# Minibinder design against a Comamonas DUF1877 family protein

This site on a DUF1877 family protein from Comamonas poses a problem of mixed chemistry. Its helices expose aliphatic side chains close to charged arginines and aspartates, so a binder faces both a surface that favors burial and groups that are costly to take out of water. The binder here is a helical miniprotein of 67 residues. All structures and outcomes below are computed predictions, with no experimental check.

Target sequence: MSVQGLFYALPRHGLRALLVEPSGIDDYLQRHAEQGGPLAMLDQGSWWQQDMQRLSEIEAGVAVDGTLAQHCWAWPADLVTDSAQGLSAITATQLVQRMHAWQKAQDGMPPDIDALRYWVRRQAALRSFWQAAAQRRDAVLLYVV

Starting binder sequence: MSDDDYDYEEAYNAAEIVFHFLLMYGLDNEAGIDEAMEKFSEDYPPGEVREMRKLIRELRREYRARQ

Structure prediction before any mutation:
């Protein structure tokens, strides 16, 4: 089943408040949108899990059970920084080797140019988002719908 | 209309990945570059594809000079 993954970068004190009372996540996200200062957000669509598997330098987030209808994972600011540092060390050769191995494990065939084209954009977006969040000393919240 | 609207850093990072892909499979020749750029042109801005092609050729030149 396809579920969409939305990554939000937010101030670390904001994450701390949400971890104490996860039922407030929807209101928090809506409040920032209404006040004209929206949080930085990245929509990775329904393929976000595969993206995360291929970029394992993004460490596992902490699951946050706010409601049965919504699943969230959180990265405190220190974990965001550590993950971003790992992402910065990945070379183009390593990314290609990783894509080759992952694609082969999935369907027994090496990647082609179409698979490469699709993946290049997605991994770049994730790396850029995490690096920018780390530079701001932000936390990250994954909101799965 | 504006095929020159693209992020240079994005173009460079993409070109680097594509070049190493082509290198890994022995496709770092003009035919391989042309095929890759034709595929990327399907949903990348034309200016970005043009810059990627130029960058891939530069990366190839630098790589071969070190061999």
């Amino acid at each position: 089943m396809s579920v969409q993954g939305l990554f939000y970068a937010l101030p670390r004190h904001g994450l701390r408040a949400l971890l104490v009372e996860p039922s407030g996540i929807d209101d928090y996200l809506q409040r920032h949108a209404e006040q004209g200062g929206p949080l930085a957000m990245l929509d990775q669509g329904s393929w976000w899990q595969q993206d995360m598997q291929r970029l394992s330098e993004i460490e596992a987030g902490v699951a946050v059970d706010g409601t049965l209808a919504q699943h969230c994972w959180a990265w405190p600011a220190d974990l965001v920084t550590d993950s971003a540092q790992g992402l910065s060390a990945i070379t183009a050769t390593q990314l290609v080797q990783r894509m080759h191995a992952w694609q082969k494990a999935q369907d027994g065939m090496p990647p082609d140019i179409d698979a490469l084209r699709y993946w290049v954009r997605r991994q770049a977006a994730l790396r850029s988002f995490w690096q920018a969040a780390a530079q701001r000393r932000d936390a990250v919240l994954l909101y799965v719908v | 209309m504006s095929d020159d609207d693209y992020d240079y850093e994005e173009a460079y990072n993409a070109a680097e990945i594509v070049f190493h892909f082509l290198l890994m499979y022995g496709l770092d020749n003009e035919a391989g570059i042309d095929e890759a750029m034709e595929k990327f042109s399907e949903d990348y801005p034309p200016g970005e594809v043009r810059e990627m092609r130029k960058l891939i050729r530069e990366l190839r030149r630098e790589y071969r000079a070190r061999q």

In the starting model, binder helix 1 lies across a nonpolar patch formed by target Ala92, Leu95, Val96, Leu116 and Val120. Binder helix 2 and the loop after it meet a charged edge made of target Asp114, Arg117 and Arg121. Each design is made from the best one so far, called the working design, and compared with it. The starting sequence is the first working design.

## The charged edge and the nonpolar patch

Y44L weakens predicted binding. Binder Tyr44, in the loop after helix 2, rests against target Arg121, whereas leucine finds no lasting partner. A new contact between binder Glu35 and target Ile113 does not make up the difference. A flat ring probably reaches and lies along the arginine better than a shorter, branched side chain. The swap is dropped.

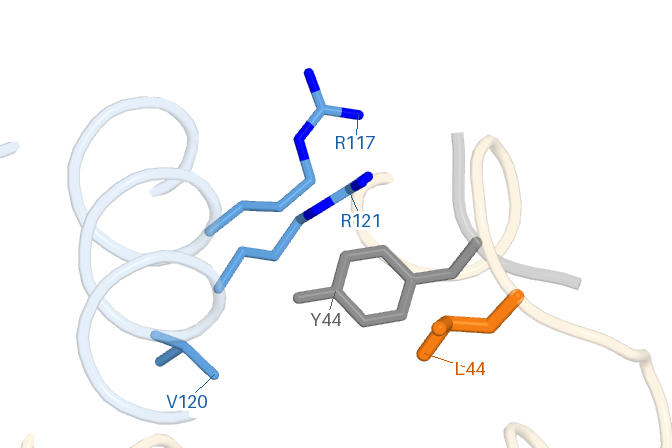
Y44L beside target Arg117, Val120 and Arg121, with the old side chain in gray, the new one in orange and target residues in blue. Throughout, dashed lines are the polar contacts of just the one model drawn; the text follows the consensus of the predictions, so the two can differ.

With I17Y+F21I+K39A, predicted binding is far weaker, and the binder has no reliable placement. In the working design, Ile17 on helix 1 sits against target Ala92, Leu95 and Val120, while Phe21 covers target Val96, Leu116 and the stretch from Pro111 to Ile113. Binder Lys39 on helix 2 forms a salt bridge with target Asp114. The design reshapes both nonpolar side chains and removes the charge at once, so the loss cannot be assigned to one swap. None is kept.

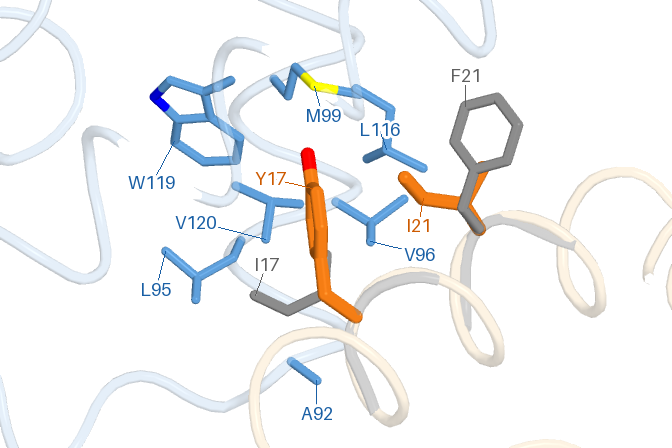
I17Y and F21I laid onto the earlier design's pose, near target Ala92, Leu95, Val96, Leu116 and Val120.

Y44F leaves predicted binding essentially unchanged. Phenylalanine keeps the tyrosine's contact with target Arg121 and also meets Arg117 and Val120. Set beside the leucine result, this suggests that the aromatic ring is the useful part of binder residue 44 and that the hydroxyl is dispensable. The extra contacts bring no clear gain, so the working design retains Tyr44.

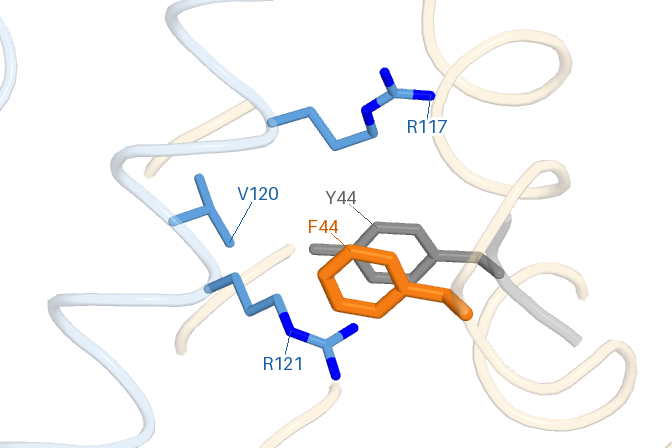
Y44F with target Arg117, Val120 and Arg121.

Predicted binding is reduced by K39M. Methionine preserves the binder lysine's packing against target Ile113 and Asp114, along with the backbone hydrogen bond to Arg117, but it cannot form the salt bridge to Asp114. Elsewhere, binder Glu10 and Asn13 pick up contacts around target Ala124. Since the local packing survives, the missing positive charge is the likely cause, and Lys39 stays.

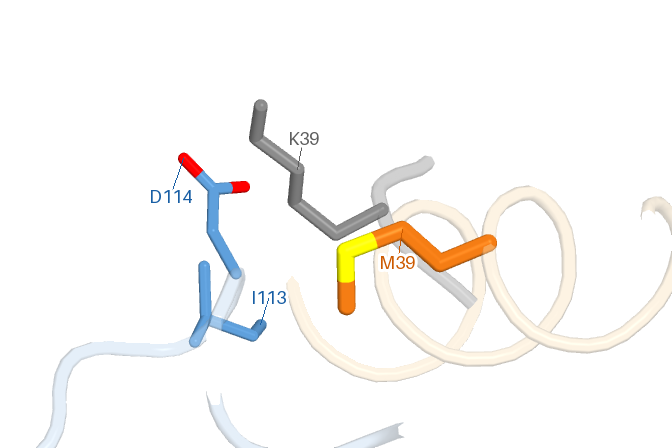
K39M next to target Ile113 and Asp114.

The D43P design also has weaker predicted binding. Binder Asp43, in the loop, lies against target Arg117, forms a salt bridge with it and makes a backbone hydrogen bond to Arg121. Proline only grazes Arg121, and the neighboring salt bridge from binder Glu42 to target Arg117 disappears too. New contacts from binder Glu10 and Asn13 again fail to compensate. Proline both removes a charge and restricts the backbone, and either could contribute. The swap is discarded.

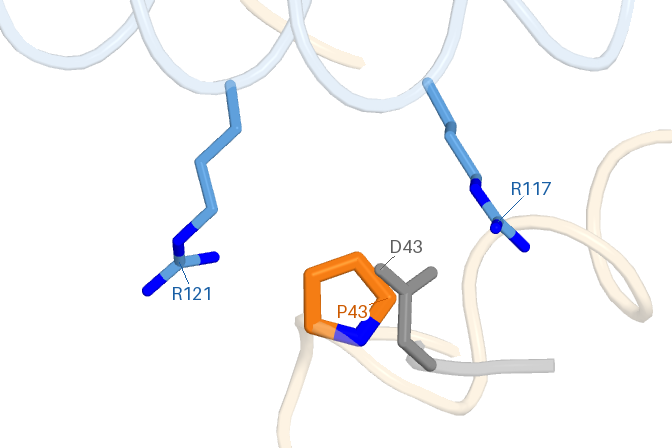
D43P with target Arg117 and Arg121.

F21M sharply reduces predicted binding. The binder's Phe21 ring spans target Val96, Leu116 and the Pro111 to Ile113 segment, but with methionine the complex cannot be modelled with confidence. Methionine is also nonpolar, so hydrophobicity alone seems insufficient here. A flexible chain may be a poor substitute for a broad, rigid face. Phe21 is retained.

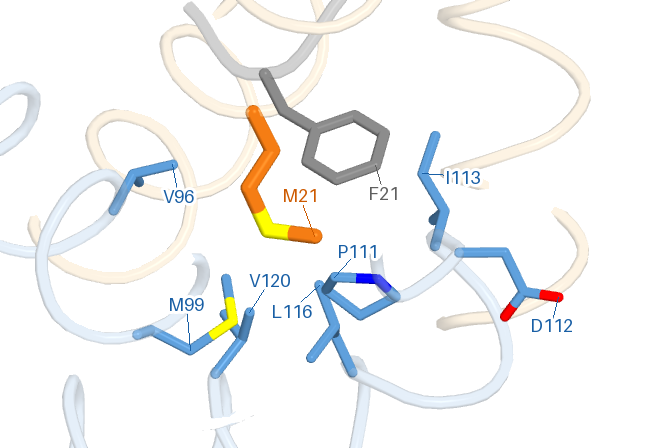
F21M among target Val96, Met99, Pro111, Asp112, Ile113 and Leu116.

For F21H, predicted binding is about the same as for the working design. Of the phenylalanine's partners, histidine keeps only target Leu116, but it adds a hydrogen bond to target His100. Nearby packing shifts: binder Ile17 gains target Val96 and Leu116, binder Phe40 trades target Val120 for Ile113, and binder His20 and Met24 lose target Ala92 and Gln97, respectively. A smaller ring appears acceptable, perhaps because its polar contact offsets the lost coverage. With no net gain, the swap is not adopted.

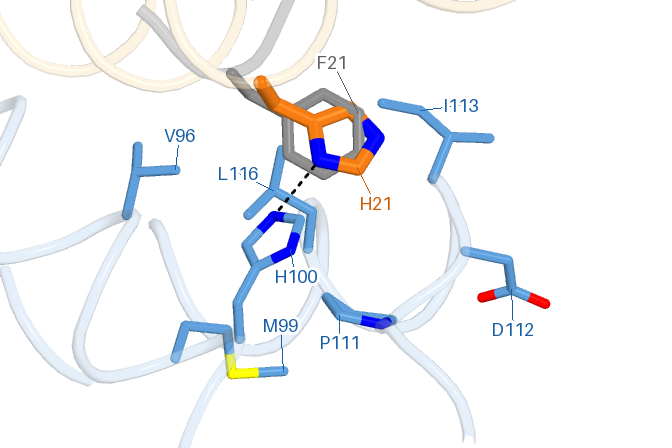
F21H with target Val96, His100, Pro111, Ile113 and Leu116.

D43W makes predicted binding much weaker. The binder loses the carboxylate that pairs with target Arg117, and no dependable pose remains to show what tryptophan does instead. Aromatic rings can stack on arginine, but this loop position seems better served by a small, oppositely charged residue. The working design keeps Asp43.

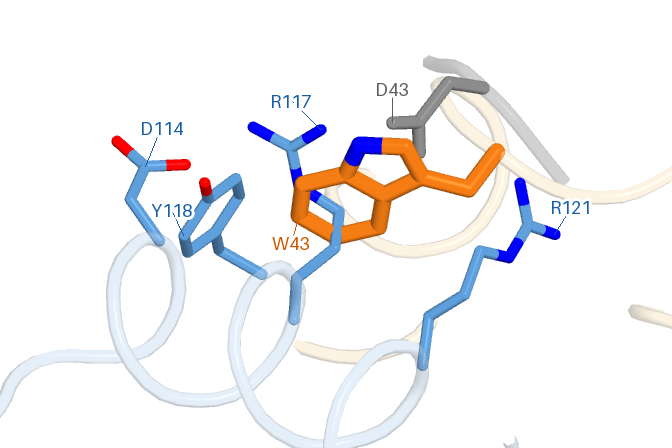
D43W laid onto the earlier design's pose, with target Asp114, Arg117, Tyr118 and Arg121.

After I17R, predicted binding is little changed. The binder, however, sits in a different pose. Its Ile17 contacts with target Ala92, Leu95 and Val120 give way to an arginine lying against Leu116. Charged groups are expensive to bury, which may explain the move, so the tie is no evidence that arginine fits where isoleucine sits. The swap is not carried forward.

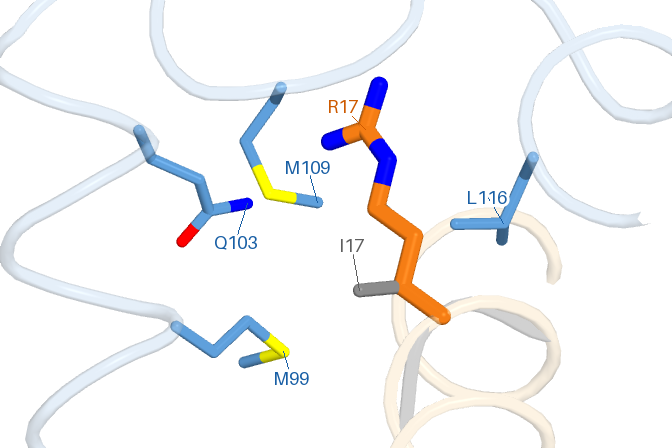
I17R with the old binder laid onto the new pose, near target Met99, Gln103, Met109 and Leu116.

## Around helix 2 and the adjoining loop

E16Y+E42F+Y44F gives greatly reduced predicted binding and no trustworthy pose. In the working design, Glu16 on helix 1 touches target Ala92, and Tyr44 touches target Arg121. Binder Glu42 on helix 2 pairs with target Arg117 while sitting near the like-charged Asp114. Because Y44F is neutral alone, suspicion falls on replacing the glutamates with bulky rings, although this design cannot separate their effects. The whole set is dropped.

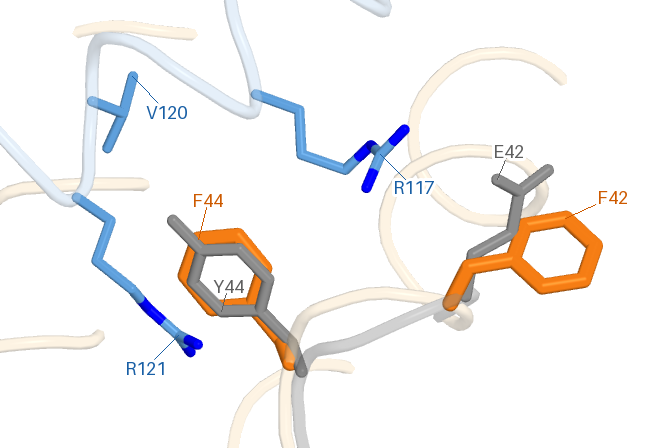
Y44F and E42F laid onto the earlier design's pose, beside target Arg117, Val120 and Arg121.

Predicted binding is far weaker with F40Y. Binder Phe40, on helix 2, nestles against target Arg117 and Val120, whereas the tyrosine design cannot be placed reliably. The only chemical addition is a hydroxyl, which plausibly lacks either room or a hydrogen-bonding partner. The same difference hardly matters at binder position 44, so how conservative a swap is depends on its surroundings. Phe40 stays.

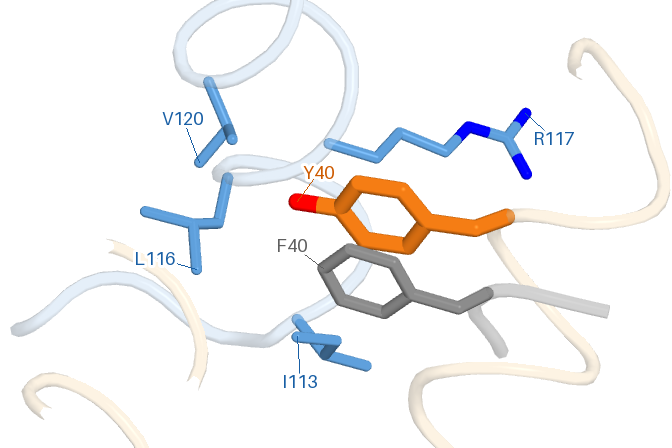
F40Y with target Ile113, Leu116, Arg117 and Val120.

D43V brings a large reduction in predicted binding and is not kept. Valine cannot reproduce the binder aspartate's salt bridge to target Arg117, and the binder's position becomes uncertain. Valine is close to aspartate in size, so bulk alone is an unlikely explanation. Proline, tryptophan and valine all lack the negative charge, which points to that as their shared defect.

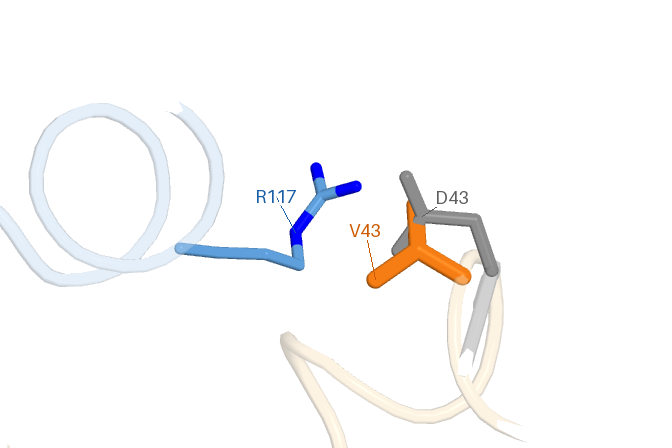
D43V laid onto the earlier design's pose, next to target Arg117.

Combining E10R+F40Y+E42N leaves predicted binding much weaker, again without a credible pose. Binder Glu10 on helix 1 has no regular target contact to lose, but the other swaps alter the ring that meets target Arg117 and Val120 and remove an acid paired with Arg117. F40Y is damaging enough alone to account for the result, so little can be learned about its companions. The working design is unaltered.

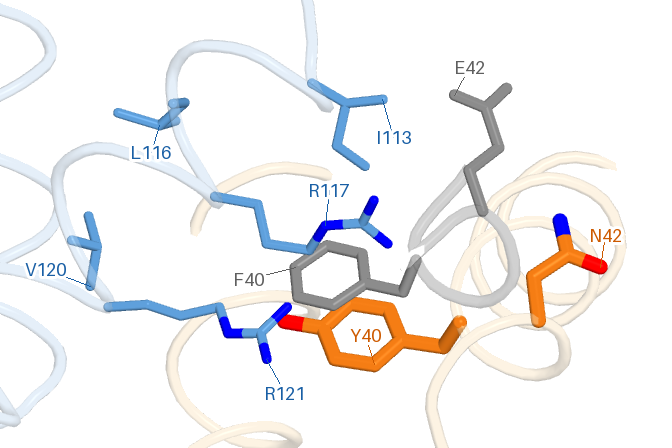
F40Y and E42N near target Ile113, Leu116, Arg117, Val120 and Arg121.

With F21W+E42K+Y63A, predicted binding holds roughly level. Binder Trp21 covers much the same surface as phenylalanine, keeping target Val96, Asp112, Ile113 and Leu116 but not Pro111. Binder Lys42 rests against target Arg117, putting like charges together where there was a salt bridge. Position 63, on binder helix 3, has no persistent target contact either way. Binder Ile17 and Phe40 gain some packing, and His20 loses some. The result fits a preference for a ring at 21 and suggests that the acid at 42 matters less than the one at 43, though opposing effects could be cancelling. These swaps are not adopted.

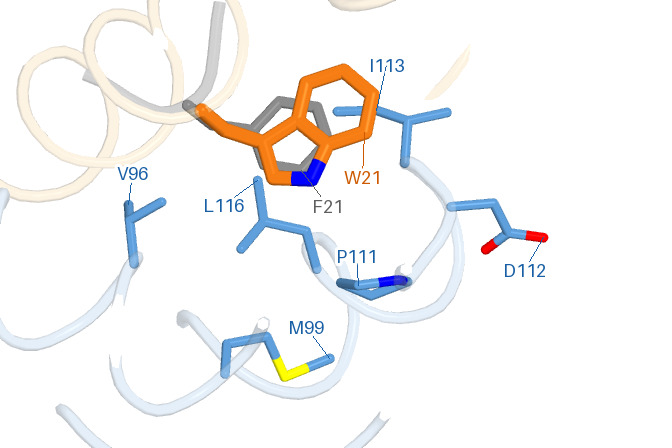
F21W among target Val96, Met99, Pro111, Asp112, Ile113 and Leu116.

## Helix 1 and the surface around target Ala92

E16L improves predicted binding. Binder Glu16 lies against target Ala92, yet leucine only brushes it. Farther away, binder Glu48 gains a salt bridge to target Arg121, and binder Phe40 loses touch with target Val120. A small shift of the whole binder may be involved, but the contacts at position 16 do not explain the gain. This becomes the working design.

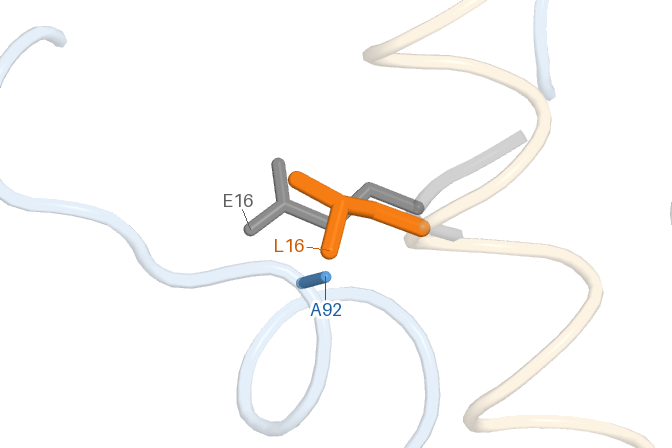
E16L beside target Ala92.

Adding I17M makes predicted binding stronger. Methionine keeps the binder isoleucine's contacts with target Ala92, Leu95 and Val120 and extends to Val96 and Gln123. Binder Phe40 regains target Val120, and binder Tyr44 reaches target Arg117. In exchange, binder His20 loses target Ala92, and binder Phe21 and Met24 lose target Val96. A longer, unbranched side chain probably follows this mostly nonpolar surface more closely, without the charge that arginine brings. The working design now carries E16L+I17M.

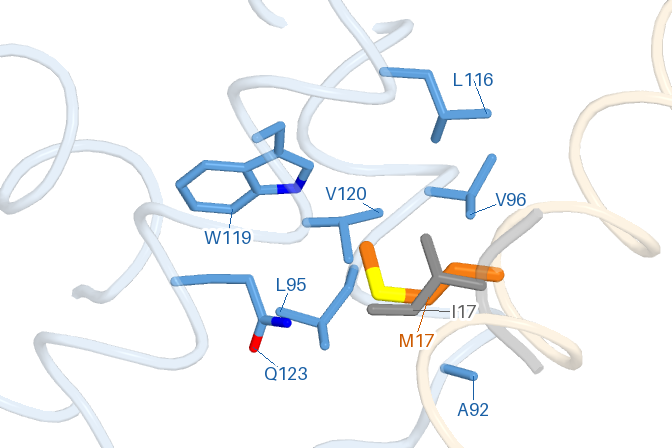
I17M with target Ala92, Leu95, Val96, Trp119, Val120 and Gln123.

Predicted binding is improved by L16E+H20Q+Y44F. The restored binder Glu16 touches target Ala92, as leucine does in the working design. On the same helix, Gln20 keeps the histidine's packing and hydrogen bond with target Thr93 and also reaches Val96. In the loop, binder Phe44 adds target Val120 to the tyrosine's contacts with Arg117 and Arg121. Binder Met17 now meets target Trp119, and binder Met24 recovers target Val96. Fuller coverage of the nonpolar patch is a plausible reason, but no single swap can take the credit, especially as Y44F alone is neutral in the starting sequence. All three are kept.

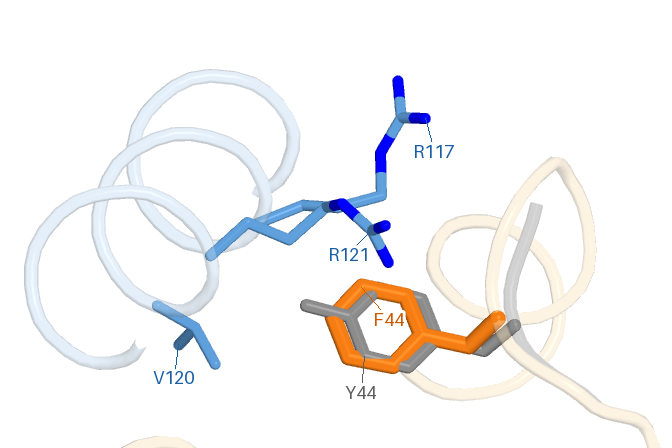
Y44F against target Arg117, Val120 and Arg121.

## The whole interface

The best design overall differs from the start by I17M+H20Q+Y44F, with position 16 back to glutamate. Its predicted binding is far stronger than that of the starting binder, and its interface is modelled with confidence.

Final binder sequence: MSDDDYDYEEAYNAAEMVFQFLLMYGLDNEAGIDEAMEKFSEDFPPGEVREMRKLIRELRREYRARQ

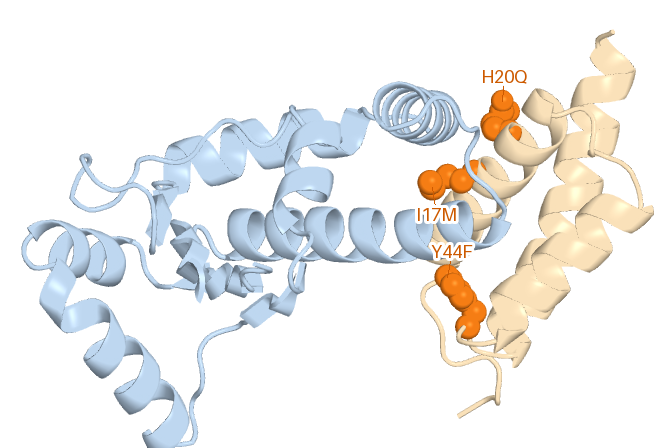
The whole final complex, with the target in pale blue, the binder in pale orange and the side chains that differ from the start as orange spheres.

On binder helix 1, the predictions favor a long, flexible, nonpolar side chain at position 17, where methionine reaches from target Ala92 and Val96 across to Trp119 and Gln123. Position 21 calls for a flat ring over target Leu116. Phenylalanine serves, histidine is tolerated, and so is tryptophan in the combination tried, but methionine should be avoided there. Binder Gln20 and Tyr25 supply hydrogen bonds to target Thr93 and His100, though neither is tested alone. Position 16 shows no settled preference, since leucine and glutamate each appear in an improved design.

At the charged edge, the predictions favor complementary charges flanking aromatic packing: binder Lys39 against target Asp114, binder Asp43 against target Arg117, phenylalanine at binder position 40 and an aromatic ring at 44. The changes to avoid are removing the charge at 39 or 43, adding a hydroxyl to the ring at 40, and replacing the ring at 44 with leucine.